# A minibinder against an SMI1/KNR4 family protein

The binder covers a mixed surface on an SMI1/KNR4 family protein from Gammaproteobacteria: an acidic patch around a helix, an arginine on a strand, and loops bearing polar and hydrophobic side chains. All structures and binding outcomes here are computed predictions, and none is measured.

Target sequence: MKVLCEINNILELDDSSTVERLKKYIRLSDGQLNIEKNKEYCVYGILFRDNSPWFYLCLDEDDEYPTPYPTELFNIVDGRQSSFWRLSYASYPNGVVTSSIVFDEWSKDTSFYERLLDDDPEAIKLFRKYRSLMDKE

Starting binder, 91 residues: NKERDKIVEDINKLLEKKTLDIDKIKVKIKKLFEEFGSQALIDFVESIVKKPKKEREKVISALYLAQIVAEDYKDKAYEKIAQILIDYINQ

Modelled complex:
Amino acid sequence: MKVLCEINNILELDDSSTVERLKKYIRLSDGQLNIEKNKEYCVYGILFRDNSPWFYLCLDEDDEYPTPYPTELFNIVDGRQSSFWRLSYASYPNGVVTSSIVFDEWSKDTSFYERLLDDDPEAIKLFRKYRSLMDKE
Amino acid sequence: NKERDKIVEDINKLLEKKTLDIDKIKVKIKKLFEEFGSQALIDFVESIVKKPKKEREKVISALYLAQIVAEDYKDKAYEKIAQILIDYINQ
Repeated sequence: MKVLCEINNILELDDSSTVERLKKYIRLSDGQLNIEKNKEYCVYGILFRDNSPWFYLCLDEDDEYPTPYPTELFNIVDGRQSSFWRLSYASYPNGVVTSSIVFDEWSKDTSFYERLLDDDPEAIKLFRKYRSLMDKE
Repeated sequence: NKERDKIVEDINKLLEKKTLDIDKIKVKIKKLFEEFGSQALIDFVESIVKKPKKEREKVISALYLAQIVAEDYKDKAYEKIAQILIDYINQ
């Protein structure tokens, strides 16, 4: 799956309720993201967070983990789902269900993304493997 | 404790970036709490409110994330952190 970035500043979005929702996660006074406009990005997974989808992207070739970006910034230019994706979800005691579409080992391990963000070498190695495979799709 | 100080240093480096990686900062705050407990989390939030006023938005973000971590673990530090956040916002 590939997306084209059309907006890199959340204050350019017309819907104020969308902007306020995004500010919970994107804490920038000027609303400016370091993502490049008119650039295509490979999508390594989809996170469903705060009642909306977010794309897991890497901005740089050397990125060791993907970061979720709001779908409102992009157009889908290749809608094919990765062959490596699996649906994942977790139920919490408060009745909240969270879900994602990510590769198999990540989908089965609720600690995987946290370990990846905590610089776990085995998690990084696994992400790099899948990133390379997905980049060739 | 060197391990605790390293985690706090890592969080401060992430807070210095122009674009805050909220998920990564939360993971490091969670690690601080899990390894060193309620008082380490309180000490962290008390230290970051002393940052220069130009860093106000970043401090608010870190306080909010610390409050979320305390709430997720139903920890007694939640009330203290919530009060520190309220007091900071009202400055």

Binder helix 2 faces the acidic patch and the arginine, while helix 4 meets the loop carrying target Arg27, Leu28 and Ser29. Each design mutates the template, meaning the best binder so far. Residues belong to the binder unless labelled as the target's.

## The charged face of helix 2

The first design has phenylalanine in place of Asp23 and tyrosine in place of Lys24, and the predicted effect on binding is strongly unfavorable. In the template, Asp23 forms a salt bridge with target Arg49, and Lys24 forms one with target Asp119. Neutral rings can supply neither, and no reliable binding arrangement emerges. Either mutation could be responsible.

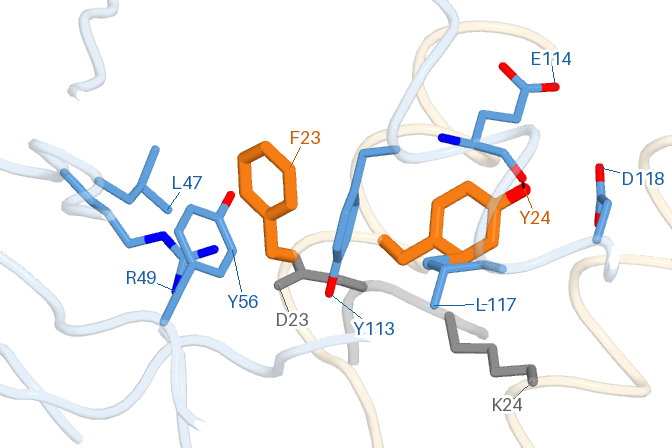
Phenylalanine in place of Asp23 and tyrosine in place of Lys24, with old side chains gray, new ones orange, and target residues, including Arg49 and Leu117, blue. These views use one predicted model apiece and draw its polar contacts as dashes; some don't hold up in repeat predictions, and the text doesn't count them.

Arginine in place of Lys24 yields a binder predicted to grip far less firmly than the template. Besides its salt bridge, the lysine lies against target Tyr65 and Leu117. Arginine keeps the charge, so its broader, flatter tip may be what this spot cannot accommodate.

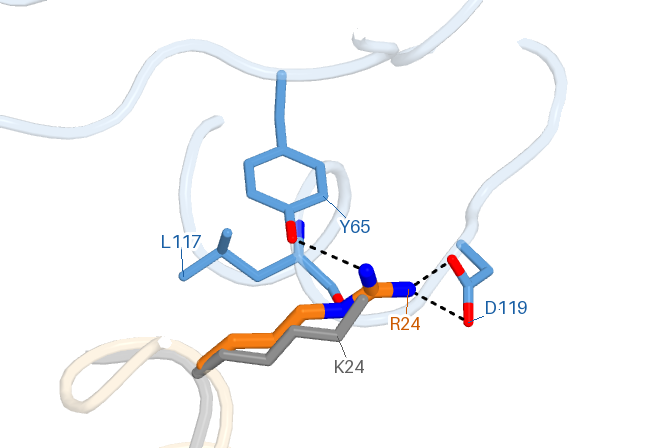
Arginine in place of Lys24, with target Tyr65, Leu117 and Asp119.

Methionine in place of Lys31 seems to hurt modelled binding badly. The lysine both rests against target Asp118 and pairs with its charge. Methionine offers a similarly flexible but neutral chain, which suggests that packing alone is insufficient here.

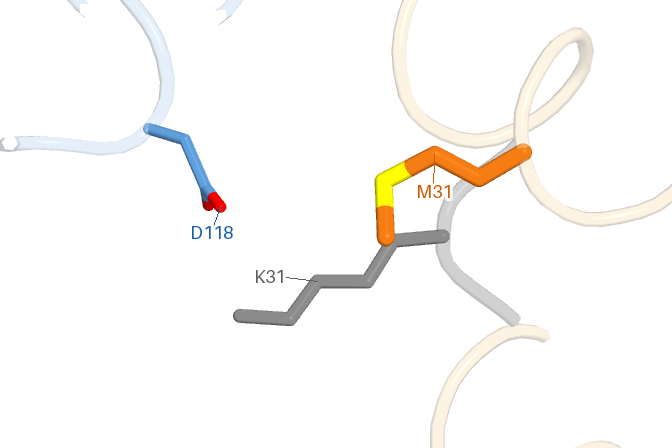
Methionine in place of Lys31, with target Asp118.

Threonine in place of Asp23, with lysine in place of Glu57, is computed to be very unfavorable for binding. Threonine cannot keep the salt bridge to target Arg49, and lysine reverses the charge of a helix 4 residue touching target Ser29. Their separate costs are unknown.

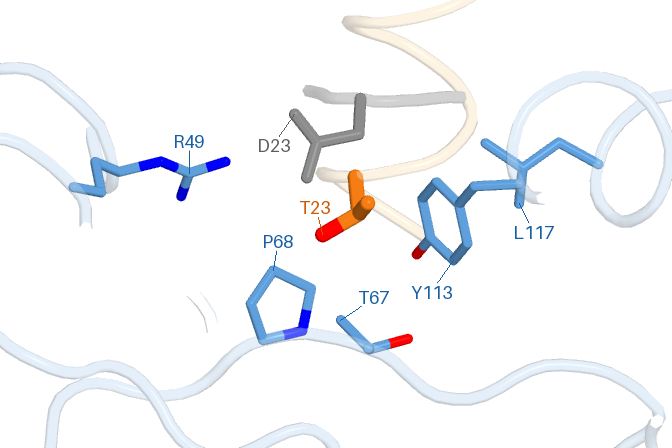
Threonine in place of Asp23, with target Arg49, Thr67 and Pro68.

## Helices 3 and 4, alongside helix 2

Lysine in place of Glu46 and lysine in place of Tyr73 give a binder expected to hold the target more firmly than the template does. Neither position, in helices 3 and 4 respectively, keeps steady contact with the target before or after. Elsewhere, Thr19 gains a hydrogen bond to the backbone of target Asn34. Added positive charge might suit the acidic target, but the contacts do not establish a cause or credit either mutation. Both are carried forward in the new template.

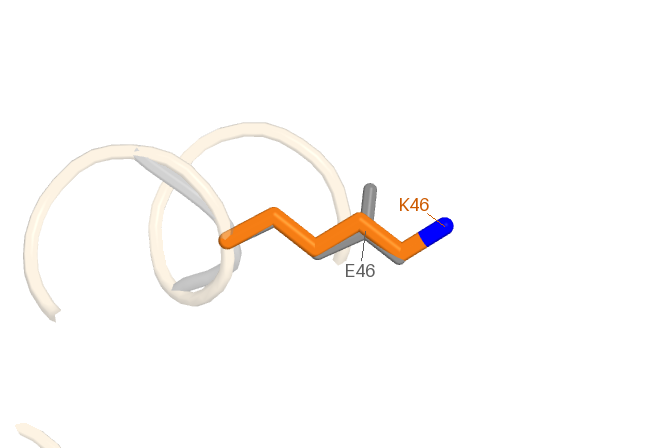
Lysine in place of Glu46, with the old binder laid onto the new pose and no target residue close enough to draw.

Arginine in place of Lys24, with phenylalanine in place of Val69, appears to damage predicted binding severely. Val69, in helix 4, has no lasting target contact, whereas Lys24 meets target Tyr65, Leu117 and Asp119. Arginine alone is very costly in the starting binder and could explain this loss too, leaving the phenylalanine's effect unknown.

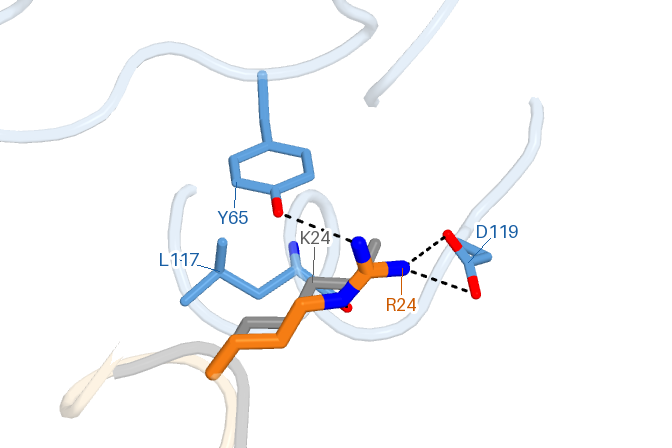
Arginine in place of Lys24, with target Tyr65, Leu117 and Asp119.

Phenylalanine in place of Ser61 has a strongly unfavorable effect on computed binding. This small helix 4 residue hydrogen-bonds to target Arg27. The ring lacks the hydroxyl and may crowd the target loop, though the mutant's placement is too uncertain to confirm a clash.

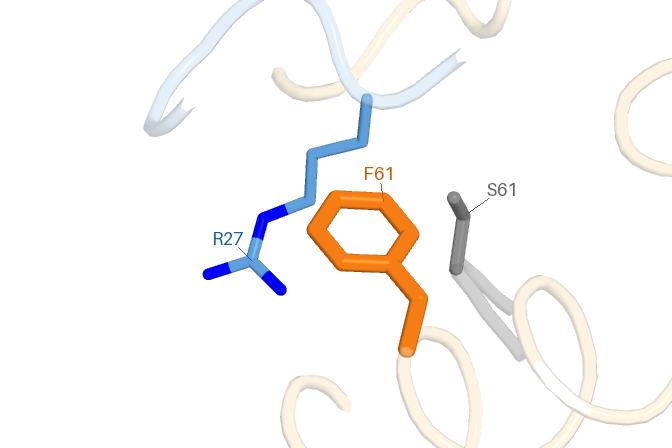
Phenylalanine in place of Ser61, with target Arg27.

## Around the target's arginines

With glutamine in place of Asp23 and asparagine in place of Ser61, the binder is predicted to grip much less firmly than the template. Both amides can form hydrogen bonds, but glutamine offers target Arg49 no negative charge, and asparagine changes the geometry presented to target Arg27. The loss cannot be divided between them.

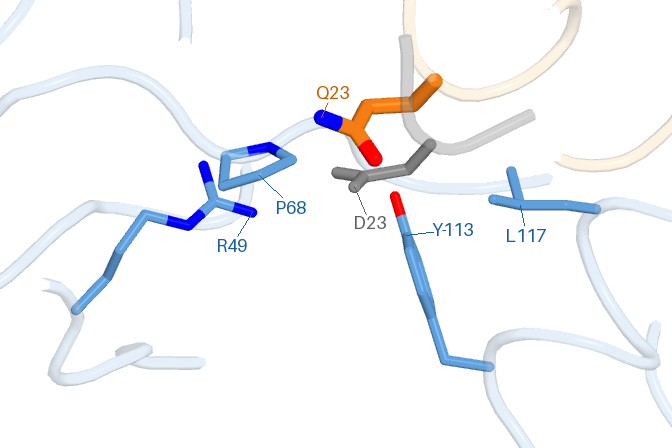
Glutamine in place of Asp23, with target Arg49, Pro68, Tyr113 and Leu117.

Glutamate in place of Asp23 seems, in the prediction, to harm binding greatly. The charge that pairs with target Arg49 remains, but sits one methylene farther from the backbone. The likely lesson is that this site constrains side-chain length.

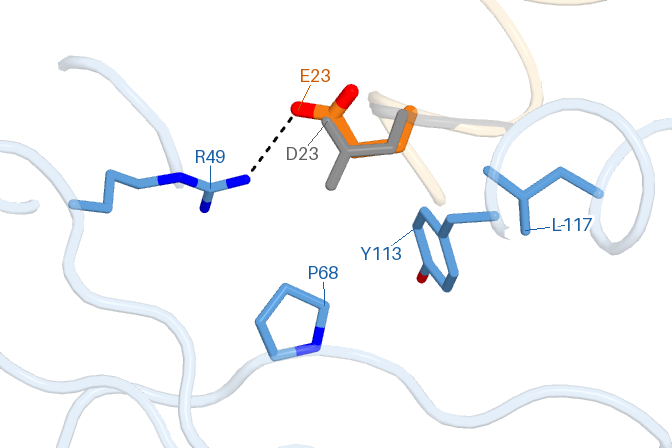
Glutamate in place of Asp23, with target Arg49, Pro68, Tyr113 and Leu117.

Phenylalanine in place of Ile22 is unfavorable for predicted binding. The helix 2 isoleucine sits against target Tyr25, whereas the ring leans on target Arg27 instead. Thr19 and Glu57 also lose their hydrogen bonds to the backbone of target Asn34 and Ser29, respectively. The larger side chain may nudge the binder enough to disturb these distance-sensitive bonds.

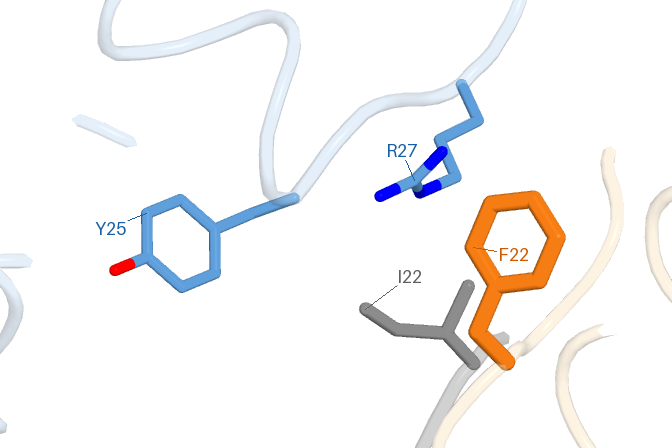
Phenylalanine in place of Ile22, with target Tyr25 and Arg27.

## The target's loops and acidic patch

Serine in place of Thr19 and glutamine in place of Glu57 produce a far weaker modelled grip than the template's. Thr19 reaches from a binder loop to the backbone of target Asn34, and Glu57 hydrogen-bonds to both the backbone and side chain of target Ser29. Both replacements remain polar, so the missing methyl group, the missing charge, or both may matter.

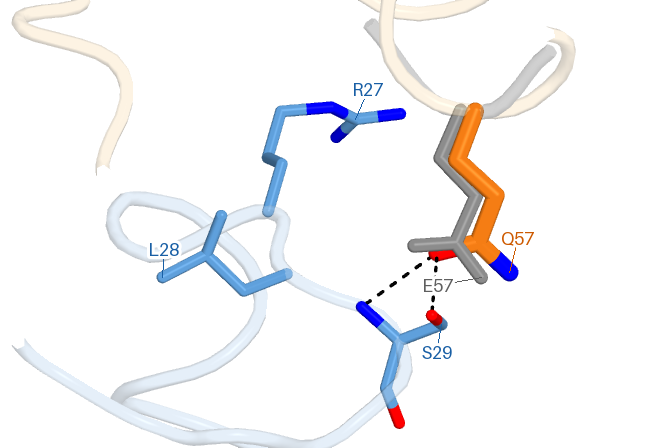
Glutamine in place of Glu57, with target Arg27, Leu28 and Ser29.

Histidine in place of Lys28 looks very harmful to computed binding. This helix 2 lysine forms salt bridges with target Asp118 and Asp119. Histidine is shorter and mostly uncharged at neutral pH, so it probably serves neither carboxylate well.

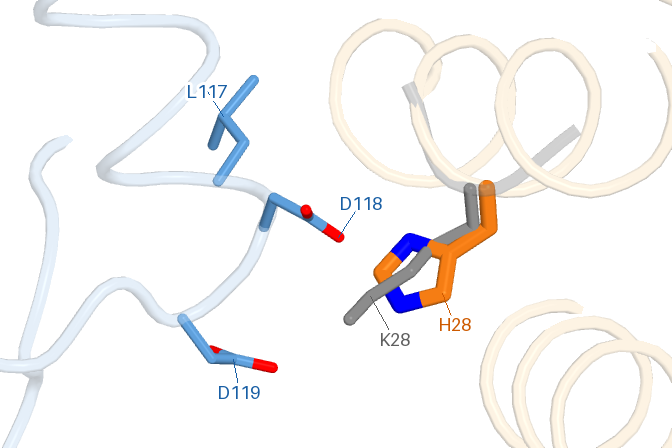
Histidine in place of Lys28, with target Leu117, Asp118 and Asp119.

For phenylalanine in place of Lys28 and leucine in place of Lys31, the expected effect on binding is strongly unfavorable. Both lysines pair with target Asp118, and Lys28 also with target Asp119. Covering carboxylates with hydrophobic groups would displace water without supplying a countercharge, a plausible reason for the combined loss.

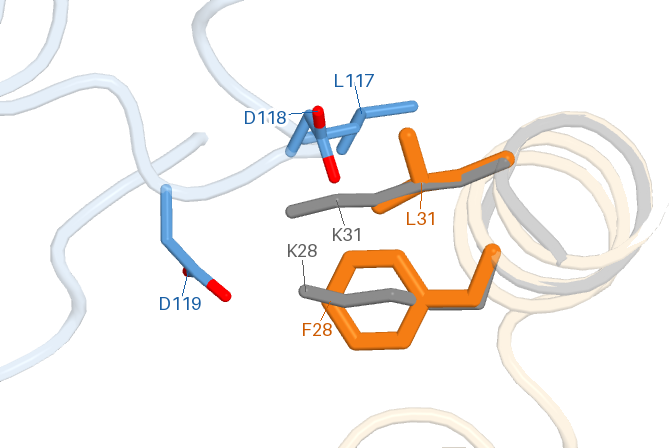
Phenylalanine in place of Lys28 and leucine in place of Lys31, laid onto the earlier design's pose, with target Leu117, Asp118 and Asp119.

Proline in place of Lys31 gives a binder predicted to hold far more loosely than the template. Like methionine, proline removes the charge facing target Asp118. It also lacks a backbone amide hydrogen and may distort helix 2.

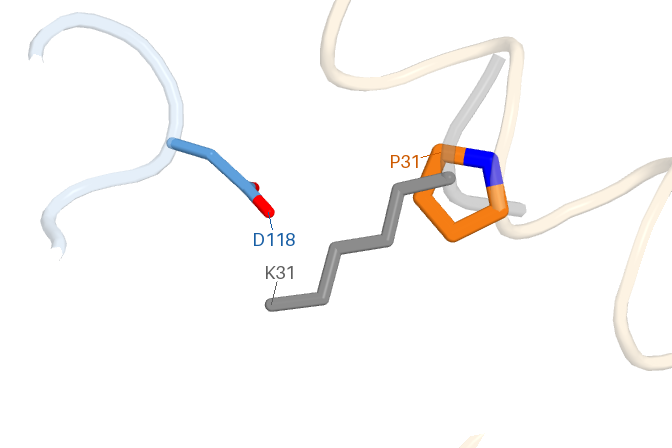
Proline in place of Lys31, with target Asp118.

Tyrosine in place of Glu57 appears to weaken modelled binding sharply. Glutamate's forked carboxylate is well shaped to accept hydrogen bonds from target Ser29. A bulky, neutral phenol probably cannot reproduce that arrangement.

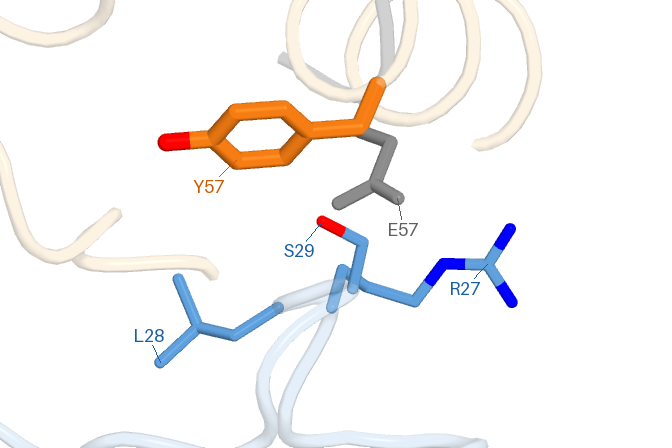
Tyrosine in place of Glu57, with target Arg27, Leu28 and Ser29.

## The binder's loops and helix 2

Asparagine in place of Thr19, together with alanine in place of Val27, is predicted to be highly unfavorable for binding. Val27 nestles against target Glu114, Leu117 and Asp118, and alanine would fill less of that space. Asparagine may also upset the hydrogen bond to target Asn34, so neither mutation can be singled out.

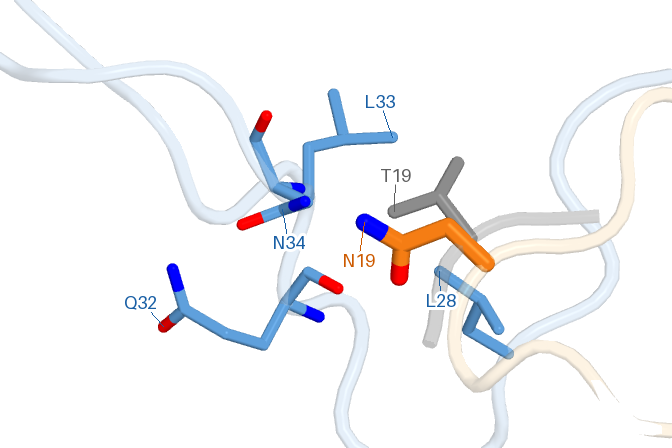
Asparagine in place of Thr19, with target Leu28, Gln32, Leu33 and Asn34.

Asparagine in place of Asp23 yields a much weaker computed grip than the template's. The amide nearly preserves the shape but cannot form a salt bridge with target Arg49. Read alongside glutamate, this suggests that the position needs both negative charge and short reach, a combination that every replacement tried here lacks.

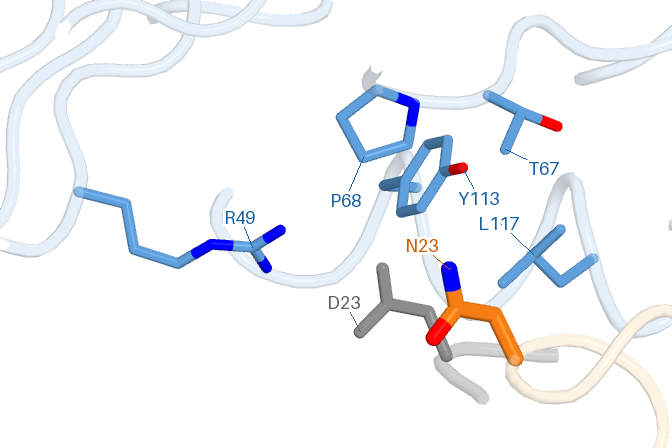
Asparagine in place of Asp23, with target Arg49, Thr67 and Pro68.

Tyrosine in place of Glu55 seems to help predicted binding greatly. Neither side chain at this loop position touches the target consistently. Elsewhere, Leu20 and Lys58 now rest against target Leu28, and Thr19 trades its hydrogen bond to target Asn34 for packing against it. Removing a negative charge or altering the loop may let the binder settle differently, but no direct contact explains the gain. This design becomes the template.

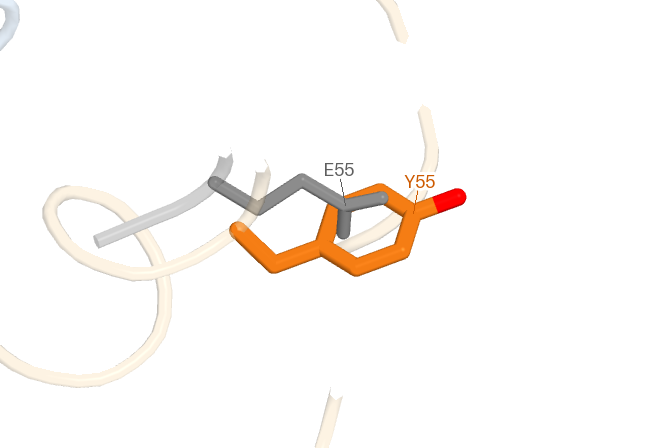
Tyrosine in place of Glu55, with no target residue close enough to draw.

## The whole interface

The best design overall carries lysine in place of Glu46, tyrosine in place of Glu55 and lysine in place of Tyr73. It is predicted to bind far better than the starting binder, with a confidently modelled interface.

Final sequence: NKERDKIVEDINKLLEKKTLDIDKIKVKIKKLFEEFGSQALIDFVKSIVKKPKKYREKVISALYLAQIVAEDKKDKAYEKIAQILIDYINQ

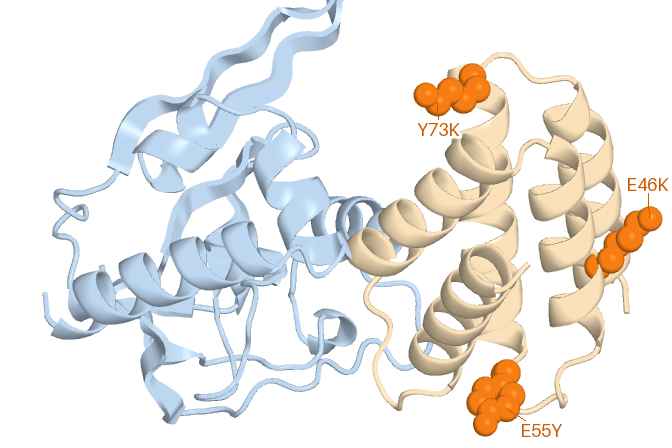
The final complex, with the target pale blue, the binder pale orange, and side chains that differ from the start as orange spheres.

The predictions favor a helix 2 that matches the target in both charge and shape. That means aspartate at 23 for target Arg49, lysines at 24, 28 and 31 for target Asp118 and Asp119, and isoleucine over phenylalanine at 22 for target Tyr25. On helix 4, they favor keeping Glu57 for target Ser29 and the small Ser61 for target Arg27.

Thr19 and Val27 also contact the target, but are mutated only in pairs, so their individual needs remain uncertain. The salt bridge from Lys30 to target Glu114 is untested, as is the packing of Leu20 and Lys58 against target Leu28 and of Tyr64 against target Arg27.

The predicted gains come from positions without steady target contact, in designs that also make the binder's net charge more positive. The predictions therefore favor exploring such positions, while avoiding lost charges, added rings and proline at the established contacts. Even conservative swaps are disfavored at Asp23 and Lys24.